Engineer: The target is a (2Fe-2S)-binding protein from a Planctomycetota bacterium, possibly just one domain of it.

Target sequence: MADTGPTLRFRDVCIPQKAGEDVLSQLLLAGAPIQYLCMGGTCGTCRVRVLRGQEHLNEVAPGERHWFPDTTGEVRLACQAICKGTGDVVVEQSLKPTRQSKAV

Starting nanobody, numbered sequentially along the chain: QVQLQESGGGLVQAGGSLRLSCAASGSIPSDSSWGWYRQAPGKQRELVAAISHRGITVYANSVKGRFTISRDNAANTVYLQMNSLKPEDTAVYYCNVRQLSRYGLLEDYWGQGTQVTVSS

Co-folded model of the target and the binder:
Amino acid sequence: MADTGPTLRFRDVCIPQKAGEDVLSQLLLAGAPIQYLCMGGTCGTCRVRVLRGQEHLNEVAPGERHWFPDTTGEVRLACQAICKGTGDVVVEQSLKPTRQSKAV
Amino acid sequence: QVQLQESGGGLVQAGGSLRLSCAASGSIPSDSSWGWYRQAPGKQRELVAAISHRGITVYANSVKGRFTISRDNAANTVYLQMNSLKPEDTAVYYCNVRQLSRYGLLEDYWGQGTQVTVSS
């Protein structure tokens, strides 16, 4: 039976959402090649662009505003972005991480 | 250069327990993340559990409540406690360390794997 509930998509990976679960965990467990390190919102490695469905994610957390002070939800940390289960979500990630500027 | 050595695999009856260990030799940044993956014959390698340097964990749904990942930073070691084992847990289990290089690139290091076989 085809799943009629909302989906979470990252590139060619498309999975049924689990409401209340974060974007990173769901994609990792589906085998998506999403980049992460800390899983706790402090490193910025799991940065994603939300191409569709930002209104179906939880409110941007204060810790995320450290990285994206002006975001309206179009850029999130995947480990902090929680699916509400209210509609499809499509995210994308840059191939190159942006943390190098702080390592110098 | 990081080298990883898994231990603790073996043959166990269904319902039994095993504890896997993975020790790293060489220098590992304190902000590294560890993971356990497994690969059954004819299948792709899949994530079983991951733990960040802050102790945040992710578990595959098939192992939630049965497996526990933990880390000992002083010993540069990660563990996987596997309880209530099932025949479908049979696989080669691999340890992974993920870190950022000094140039900001994500790097993954892998162990050689340890066989876990669960008989019915």

Analyst: Every structure and effect here is computed, and none is measured.

Engineer: Before I put R98M on the order sheet, tell me: does it hurt binding to the target?

Analyst: Yes, binding is predicted to suffer. In the binder's CDR3, R98 rests against target Y36 and L37, and with methionine no reliable pose emerges. Methionine keeps a long, flexible chain, so arginine's charged, hydrogen-bonding tip may be what is missed.

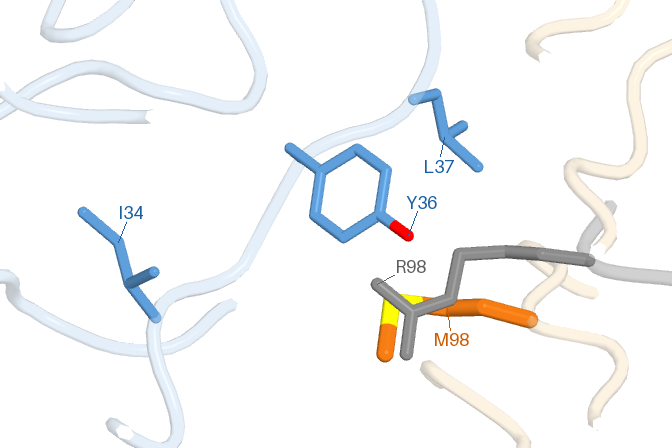
R98M near target I34, Y36 and L37, with the old side chain gray, the new one orange and target residues blue. Only one of the repeated predictions is pictured each time, with dashes for its possible hydrogen bonds; only those that persist from model to model count as bonds in the text.

Engineer: Categorise Y103D: affinity-enhancing, affinity-reducing, or affinity-neutral.

Analyst: Affinity-neutral, by prediction. Neither residue at this CDR3 position keeps a lasting contact with the target. Binder D108 gains a hydrogen bond to target Q100, without a clear benefit, so the parent sequence stays.

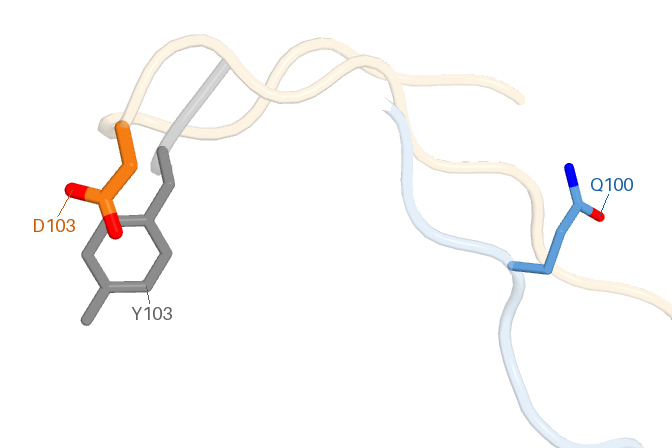
Y103D with target Q100.

Engineer: Would I51L with G104N hurt how this binder sticks to the target?

Analyst: No, likely no real effect is the prediction. In CDR2, either residue at 51 only grazes target M39. In CDR3, G104 brushes target P97, while asparagine brushes K96. Both positions seem too peripheral for these swaps to matter.

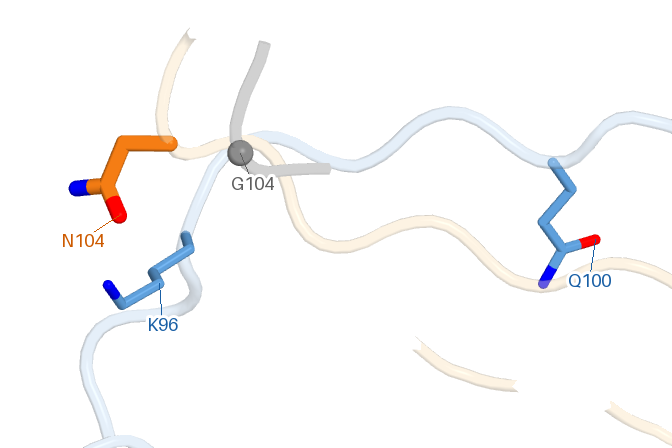
G104N with target K96 and Q100.

Engineer: How would S33M with I56H change the binder's engagement with the target?

Analyst: It is predicted to weaken engagement sharply. S33 in CDR1 lies against target L37 and hydrogen-bonds to its backbone, while I56 in CDR2 covers target M39. The mutant has no dependable pose. Methionine may crowd the serine's site, or histidine may be too polar for M39.

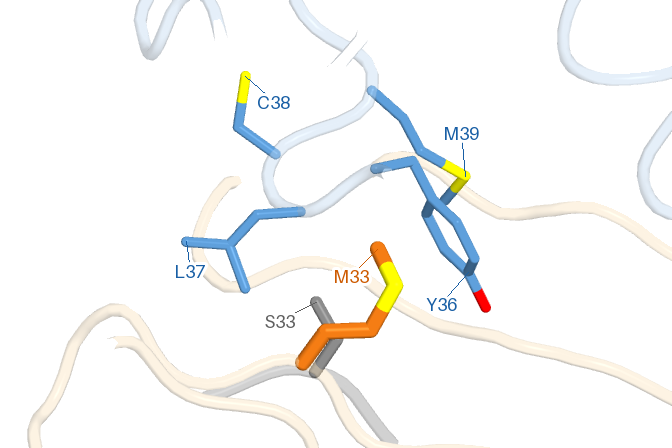
S33M with target Y36, L37, C38 and M39.

Engineer: Before I order S33M with L106N, does that pair hurt binding?

Analyst: Yes, predicted binding suffers badly, again with no settled pose. L106 in CDR3 sits against target Q35 and T45, and asparagine offers less nonpolar surface for that. Suspicion falls on S33M, which this mutant shares with the previous one, but neither isolates it.

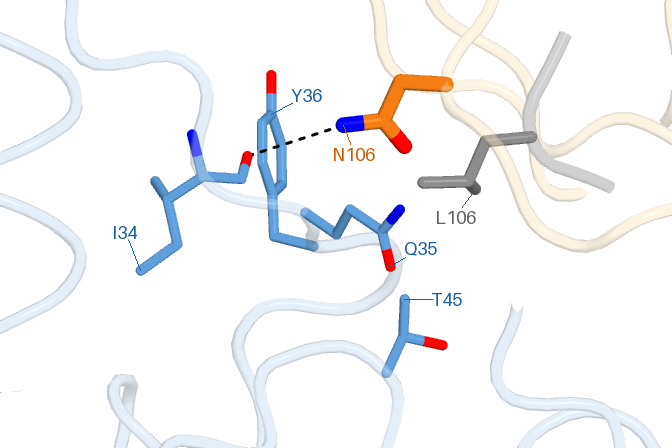
L106N with target I34, Q35, Y36 and T45.

Engineer: Categorise S52A with R98Q.

Analyst: Strongly affinity-reducing in the prediction, and the binder cannot be placed reliably. S52 in CDR2 touches target C38 and hydrogen-bonds to its backbone, which alanine's side chain cannot do. Glutamine also removes the arginine lying on target Y36 and L37. Either loss could contribute.

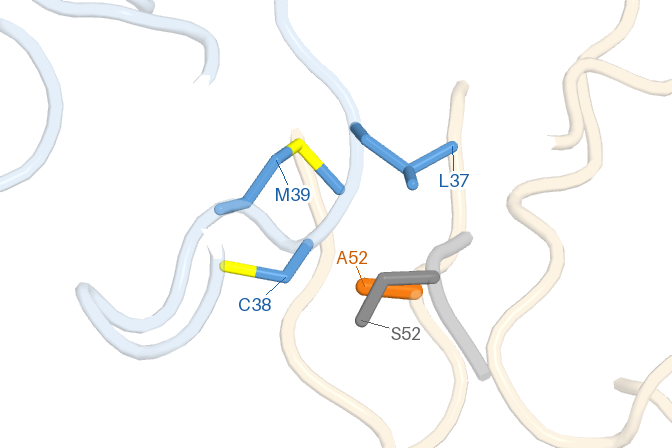
S52A with target L37, C38 and M39.

Engineer: Would V58L hurt how the binder sticks?

Analyst: No, it is predicted to help, actually. V58 in CDR2 reaches only L29 on a target helix, whereas leucine reaches S25, L28 and L29. The extra carbon probably lets it cover this largely hydrophobic patch better. Elsewhere, binder Q112 gains a hydrogen bond to the backbone of target V104, and binder H53 leaves target C38. This mutant becomes the parent sequence.

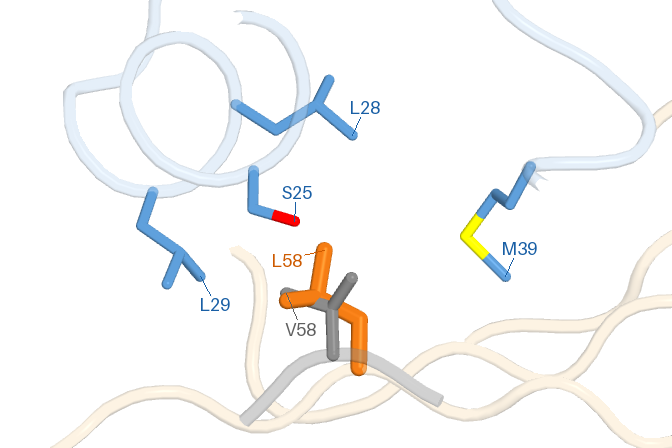
V58L with target S25, L28, L29 and M39.

Engineer: How would S33A with L105E change engagement?

Analyst: It leaves predicted engagement about the same. A33 still touches target L37 but loses the hydrogen bond. In CDR3, L105 lies along target P97, T98 and R99, while glutamate merely skims R99. Binder H53 returns to target C38, but binder R98 and L106 lose hydrogen bonds to the target's backbone. These losses appear tolerable, though neither swap is kept.

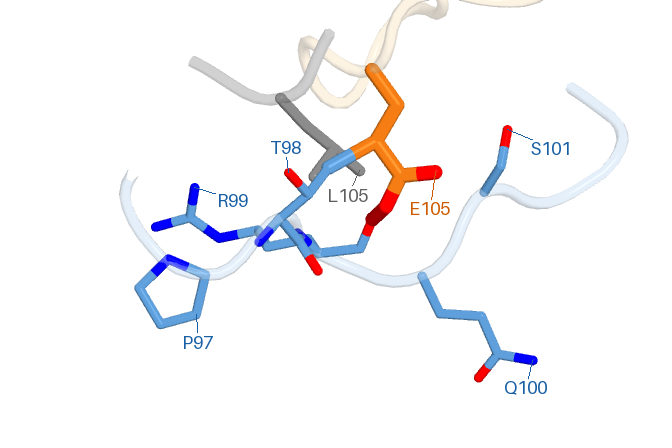
L105E with target P97, T98, R99, Q100 and S101.

Engineer: Before L58F with Y109F goes on the order sheet, does it hurt binding?

Analyst: Yes, predicted binding suffers heavily, and no convincing pose remains. Phenylalanine may be too bulky for leucine's place against the target helix. Y109 in CDR3 leans on target S101, and its swap removes a hydroxyl. I can't separate the two effects.

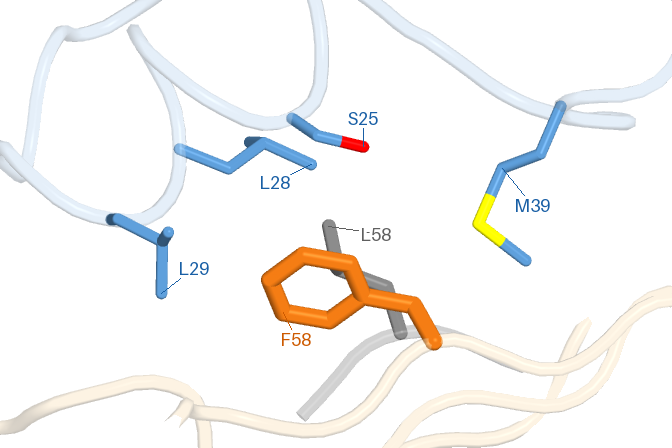
L58F with target S25, L28, L29 and M39.

Engineer: Categorise R98H with Y109F.

Analyst: Affinity-reducing, as modelled. Histidine keeps arginine's contact and backbone hydrogen bond with target Y36 but no longer reaches L37, and F109 loses its steady hold on target S101. The pose shifts: CDR2 gains contacts with target C38 and M39, while binder L105 and L106 lose their links to target P97 and L106 its backbone bond to R99. Arginine's reach may matter as well as its polarity, though Y109F clouds that reading.

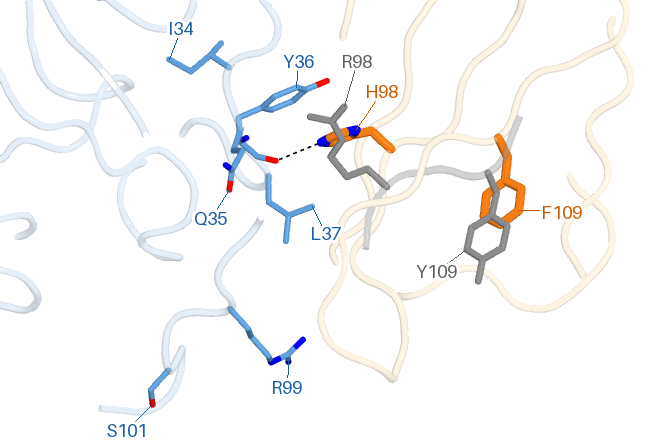
R98H and Y109F with target I34, Q35, Y36, L37, R99 and S101.

Engineer: Would L100R with E107W hurt how it sticks?

Analyst: No, the pair should help, according to the prediction. Both sit in CDR3. Binder L100 rests on target K96, whereas arginine hydrogen-bonds to target T45. E107 has a salt bridge to target R99, which tryptophan trades for packing across R99 and Q100. A broad ring can suit such long side chains, though either swap could supply the gain. CDR3 loses contacts with target P97 and adds one with T98. Both swaps enter the parent sequence.

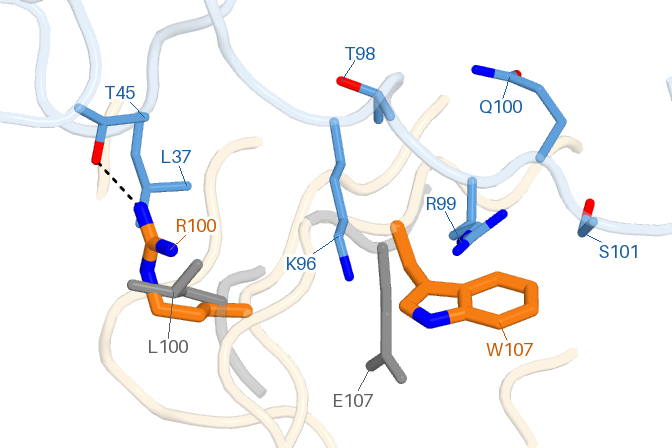
E107W and L100R with target L37, T45, K96, T98, R99, Q100 and S101.

Engineer: How would A50L with L105E change engagement?

Analyst: It strengthens predicted engagement. A50 in CDR2 hardly reaches target Y36 and M39, while leucine settles against both, plausibly filling a hydrophobic gap. L105 by now only brushes the target, and glutamate forms a salt bridge with target R99. Binder L47 also moves from target L29 to L28, and binder L106 picks up target L37. L105E brought no gain earlier, but in a different setting, so the credit stays with the pair. Both carry forward.

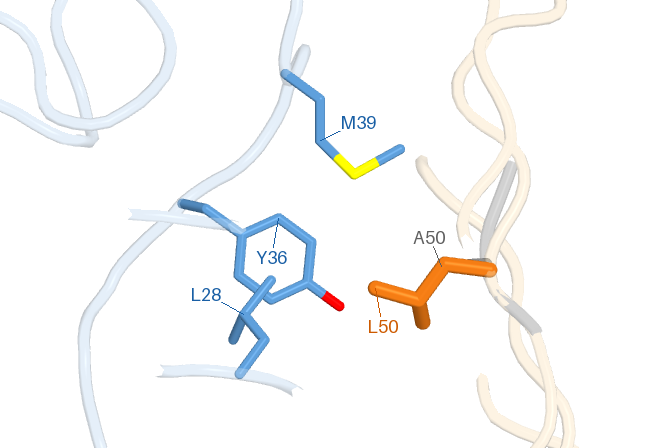
A50L with target L28, Y36 and M39.

Engineer: Before I order L50F with E105W, tell me: does it hurt binding?

Analyst: Yes, a large loss is predicted, with no trustworthy pose. Phenylalanine may overfill the space by target Y36 and M39, and tryptophan adds bulk while giving up the salt bridge to target R99. Either could be responsible.

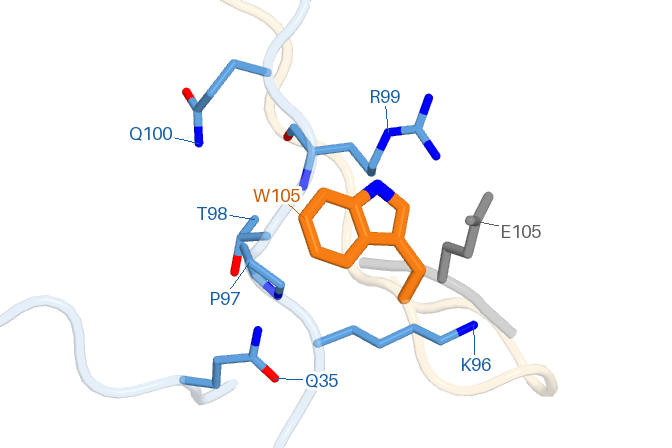
E105W laid onto the earlier design's pose, with target Q35, K96, P97, T98, R99 and Q100.

Engineer: Categorise E105D.

Analyst: Affinity-neutral, as computed. Aspartate keeps the salt bridge to target R99, nestles against it and adds another bridge to target K96, while binder L106 slips off target T45. Either acid seems to suit this basic stretch, and the parent sequence keeps glutamate.

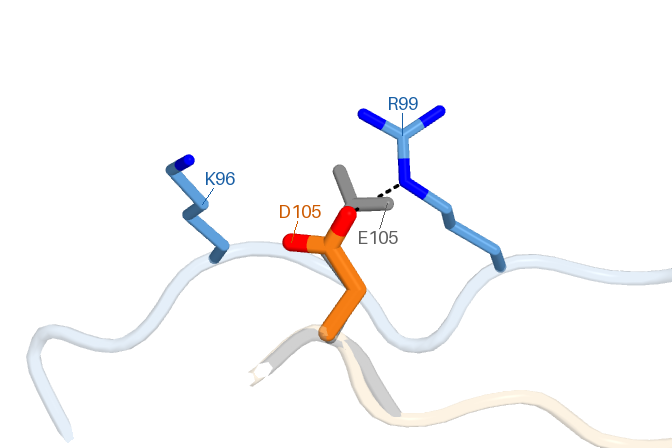
E105D with target K96 and R99.

Engineer: Would L58F with W107F hurt how it sticks?

Analyst: Yes, it's predicted to hurt a great deal. F58 touches the same target S25, L28 and L29 as leucine, so its contacts reveal no fault. W107 spans target R99, Q100 and S101, but the smaller ring holds only R99, which may explain some of the loss. Binder L106 leaves target L37, and new framework contacts with target Y36 and L29 don't compensate. Both L58F mutants fare badly, though each carries a second swap.

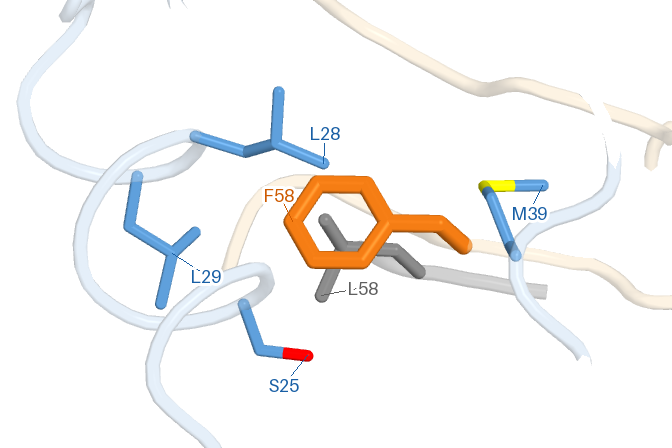
L58F with target S25, L28, L29 and M39.

Engineer: How would S33N change engagement?

Analyst: It leaves predicted engagement essentially unchanged. In this parent sequence, S33 only skirts target Y36 and L37. Asparagine hydrogen-bonds to the backbone of L37, but binder S52 loses its bond and contact with target C38. That looks like an even trade, and serine stays.

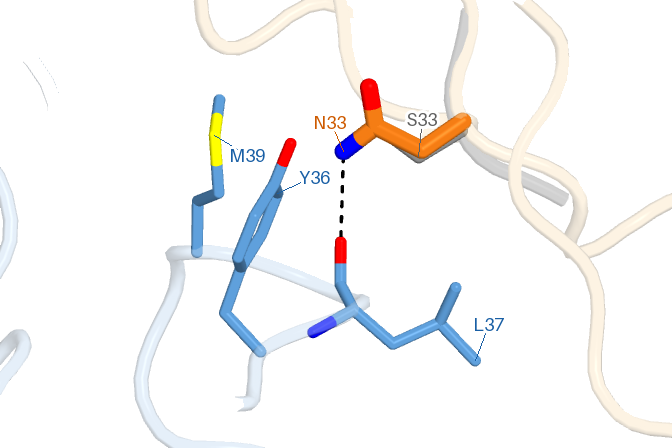
S33N with target Y36, L37 and M39.

Engineer: Before I put D108Y on the order sheet, does it hurt binding?

Analyst: Yes, binding is expected to suffer. In CDR3, both residues lie on target T98 and Q100 and pair their backbone with that of target R99 and S101. Tyrosine, however, loses the hydrogen bond to Q100 and another involving S101. Binder R98 also switches its bond from the backbone of target Y36 to the side chain. The compact carboxylate probably suits this polar site better than a ring does.

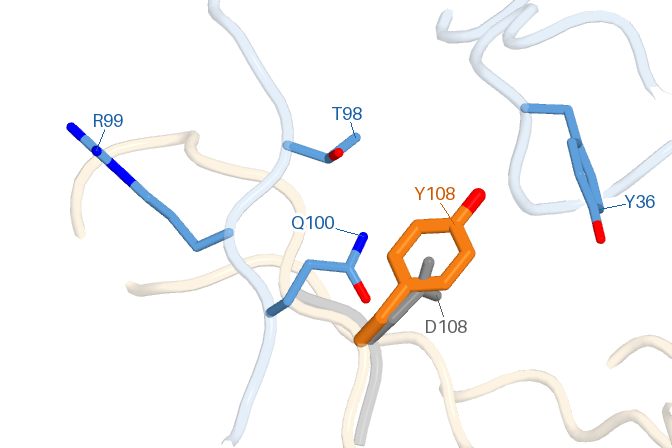
D108Y with target Y36, T98, R99 and Q100.

Engineer: Categorise P29S with R54E.

Analyst: Affinity-enhancing, by prediction. Position 29 in CDR1 makes no stable target contact with either residue. R54 in CDR2 grazes target T42, glutamate grazes G40 and T42, and binder L106 loses target T45. These contacts don't explain the gain, though loop flexibility or charge might. Both swaps join the parent sequence.

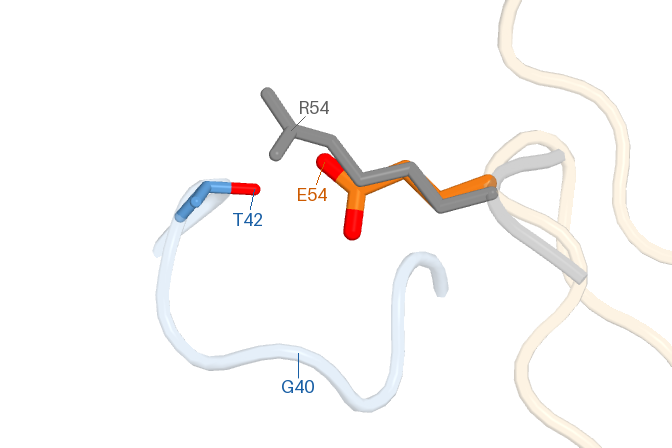
R54E with target G40 and T42.

Engineer: Would D31M with E105P hurt how it sticks?

Analyst: Yes, it's predicted to hurt severely, leaving no credible pose. D31 in CDR1 has only a glancing contact with target L37. E105 lies against target R99 and forms a salt bridge with it. Proline removes that charge and could distort the backbone beside L106, which pairs with R99, but D31M may contribute too.

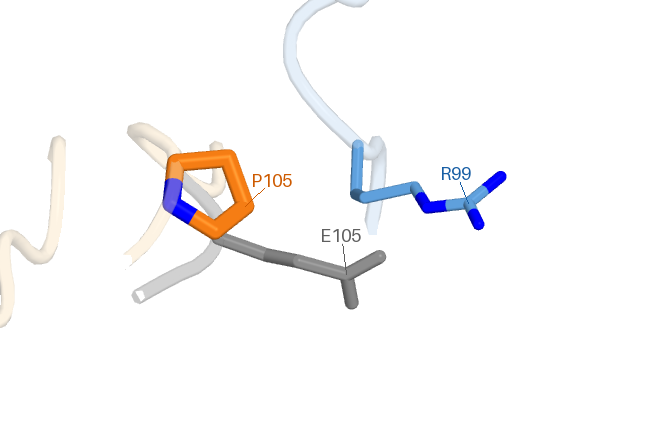
E105P laid onto the earlier design's pose, with target R99.

Engineer: Which design comes out best overall?

Analyst: The one carrying P29S, A50L, R54E, V58L, L100R, L105E and E107W. Its predicted binding is far better than that of the starting nanobody, and its modelled interface is confident.

Final sequence: QVQLQESGGGLVQAGGSLRLSCAASGSISSDSSWGWYRQAPGKQRELVALISHEGITLYANSVKGRFTISRDNAANTVYLQMNSLKPEDTAVYYCNVRQRSRYGELWDYWGQGTQVTVSS

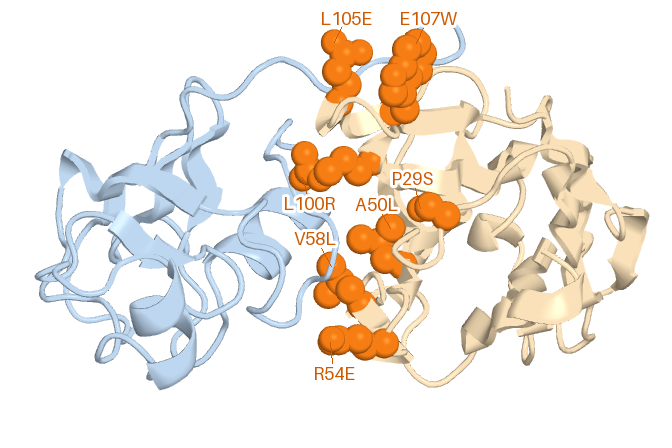
The whole final complex, with the target pale blue, the binder pale orange and side chains that differ from the start as orange spheres.

Engineer: What does this target want from a binder?

Analyst: The predictions favor medium-sized aliphatic side chains over its hydrophobic face: binder L47 and L58 on the helix carrying target L28 and L29, L50 against target Y36 and M39, and I56 on M39. Leucine at 58 is the one gain traced to a single swap.

Along the neighboring target loop, they favor keeping binder S52 and H53 at C38, with the serine bonded to its backbone. Binder R98 supplies both reach and hydrogen bonding at target Y36 and L37, and binder R100 bonds to target T45.

Against the target's stretch from T98 to S101, they favor a CDR3 that pairs backbone to backbone through L106 and D108. That comes with an acid at 105 for target R99, tryptophan at 107 across R99 and Q100, and aspartate at 108 bonded to Q100. Binder Y109 and W110 extend the contact at target S101.

They argue against replacing binder R98 or putting tyrosine at 108. With less certainty, because these swaps come in pairs, they also disfavor phenylalanine at 50, 58, 107 or 109, tryptophan or proline at 105, and methionine at 33, where the smaller serine, alanine and asparagine are all tolerated.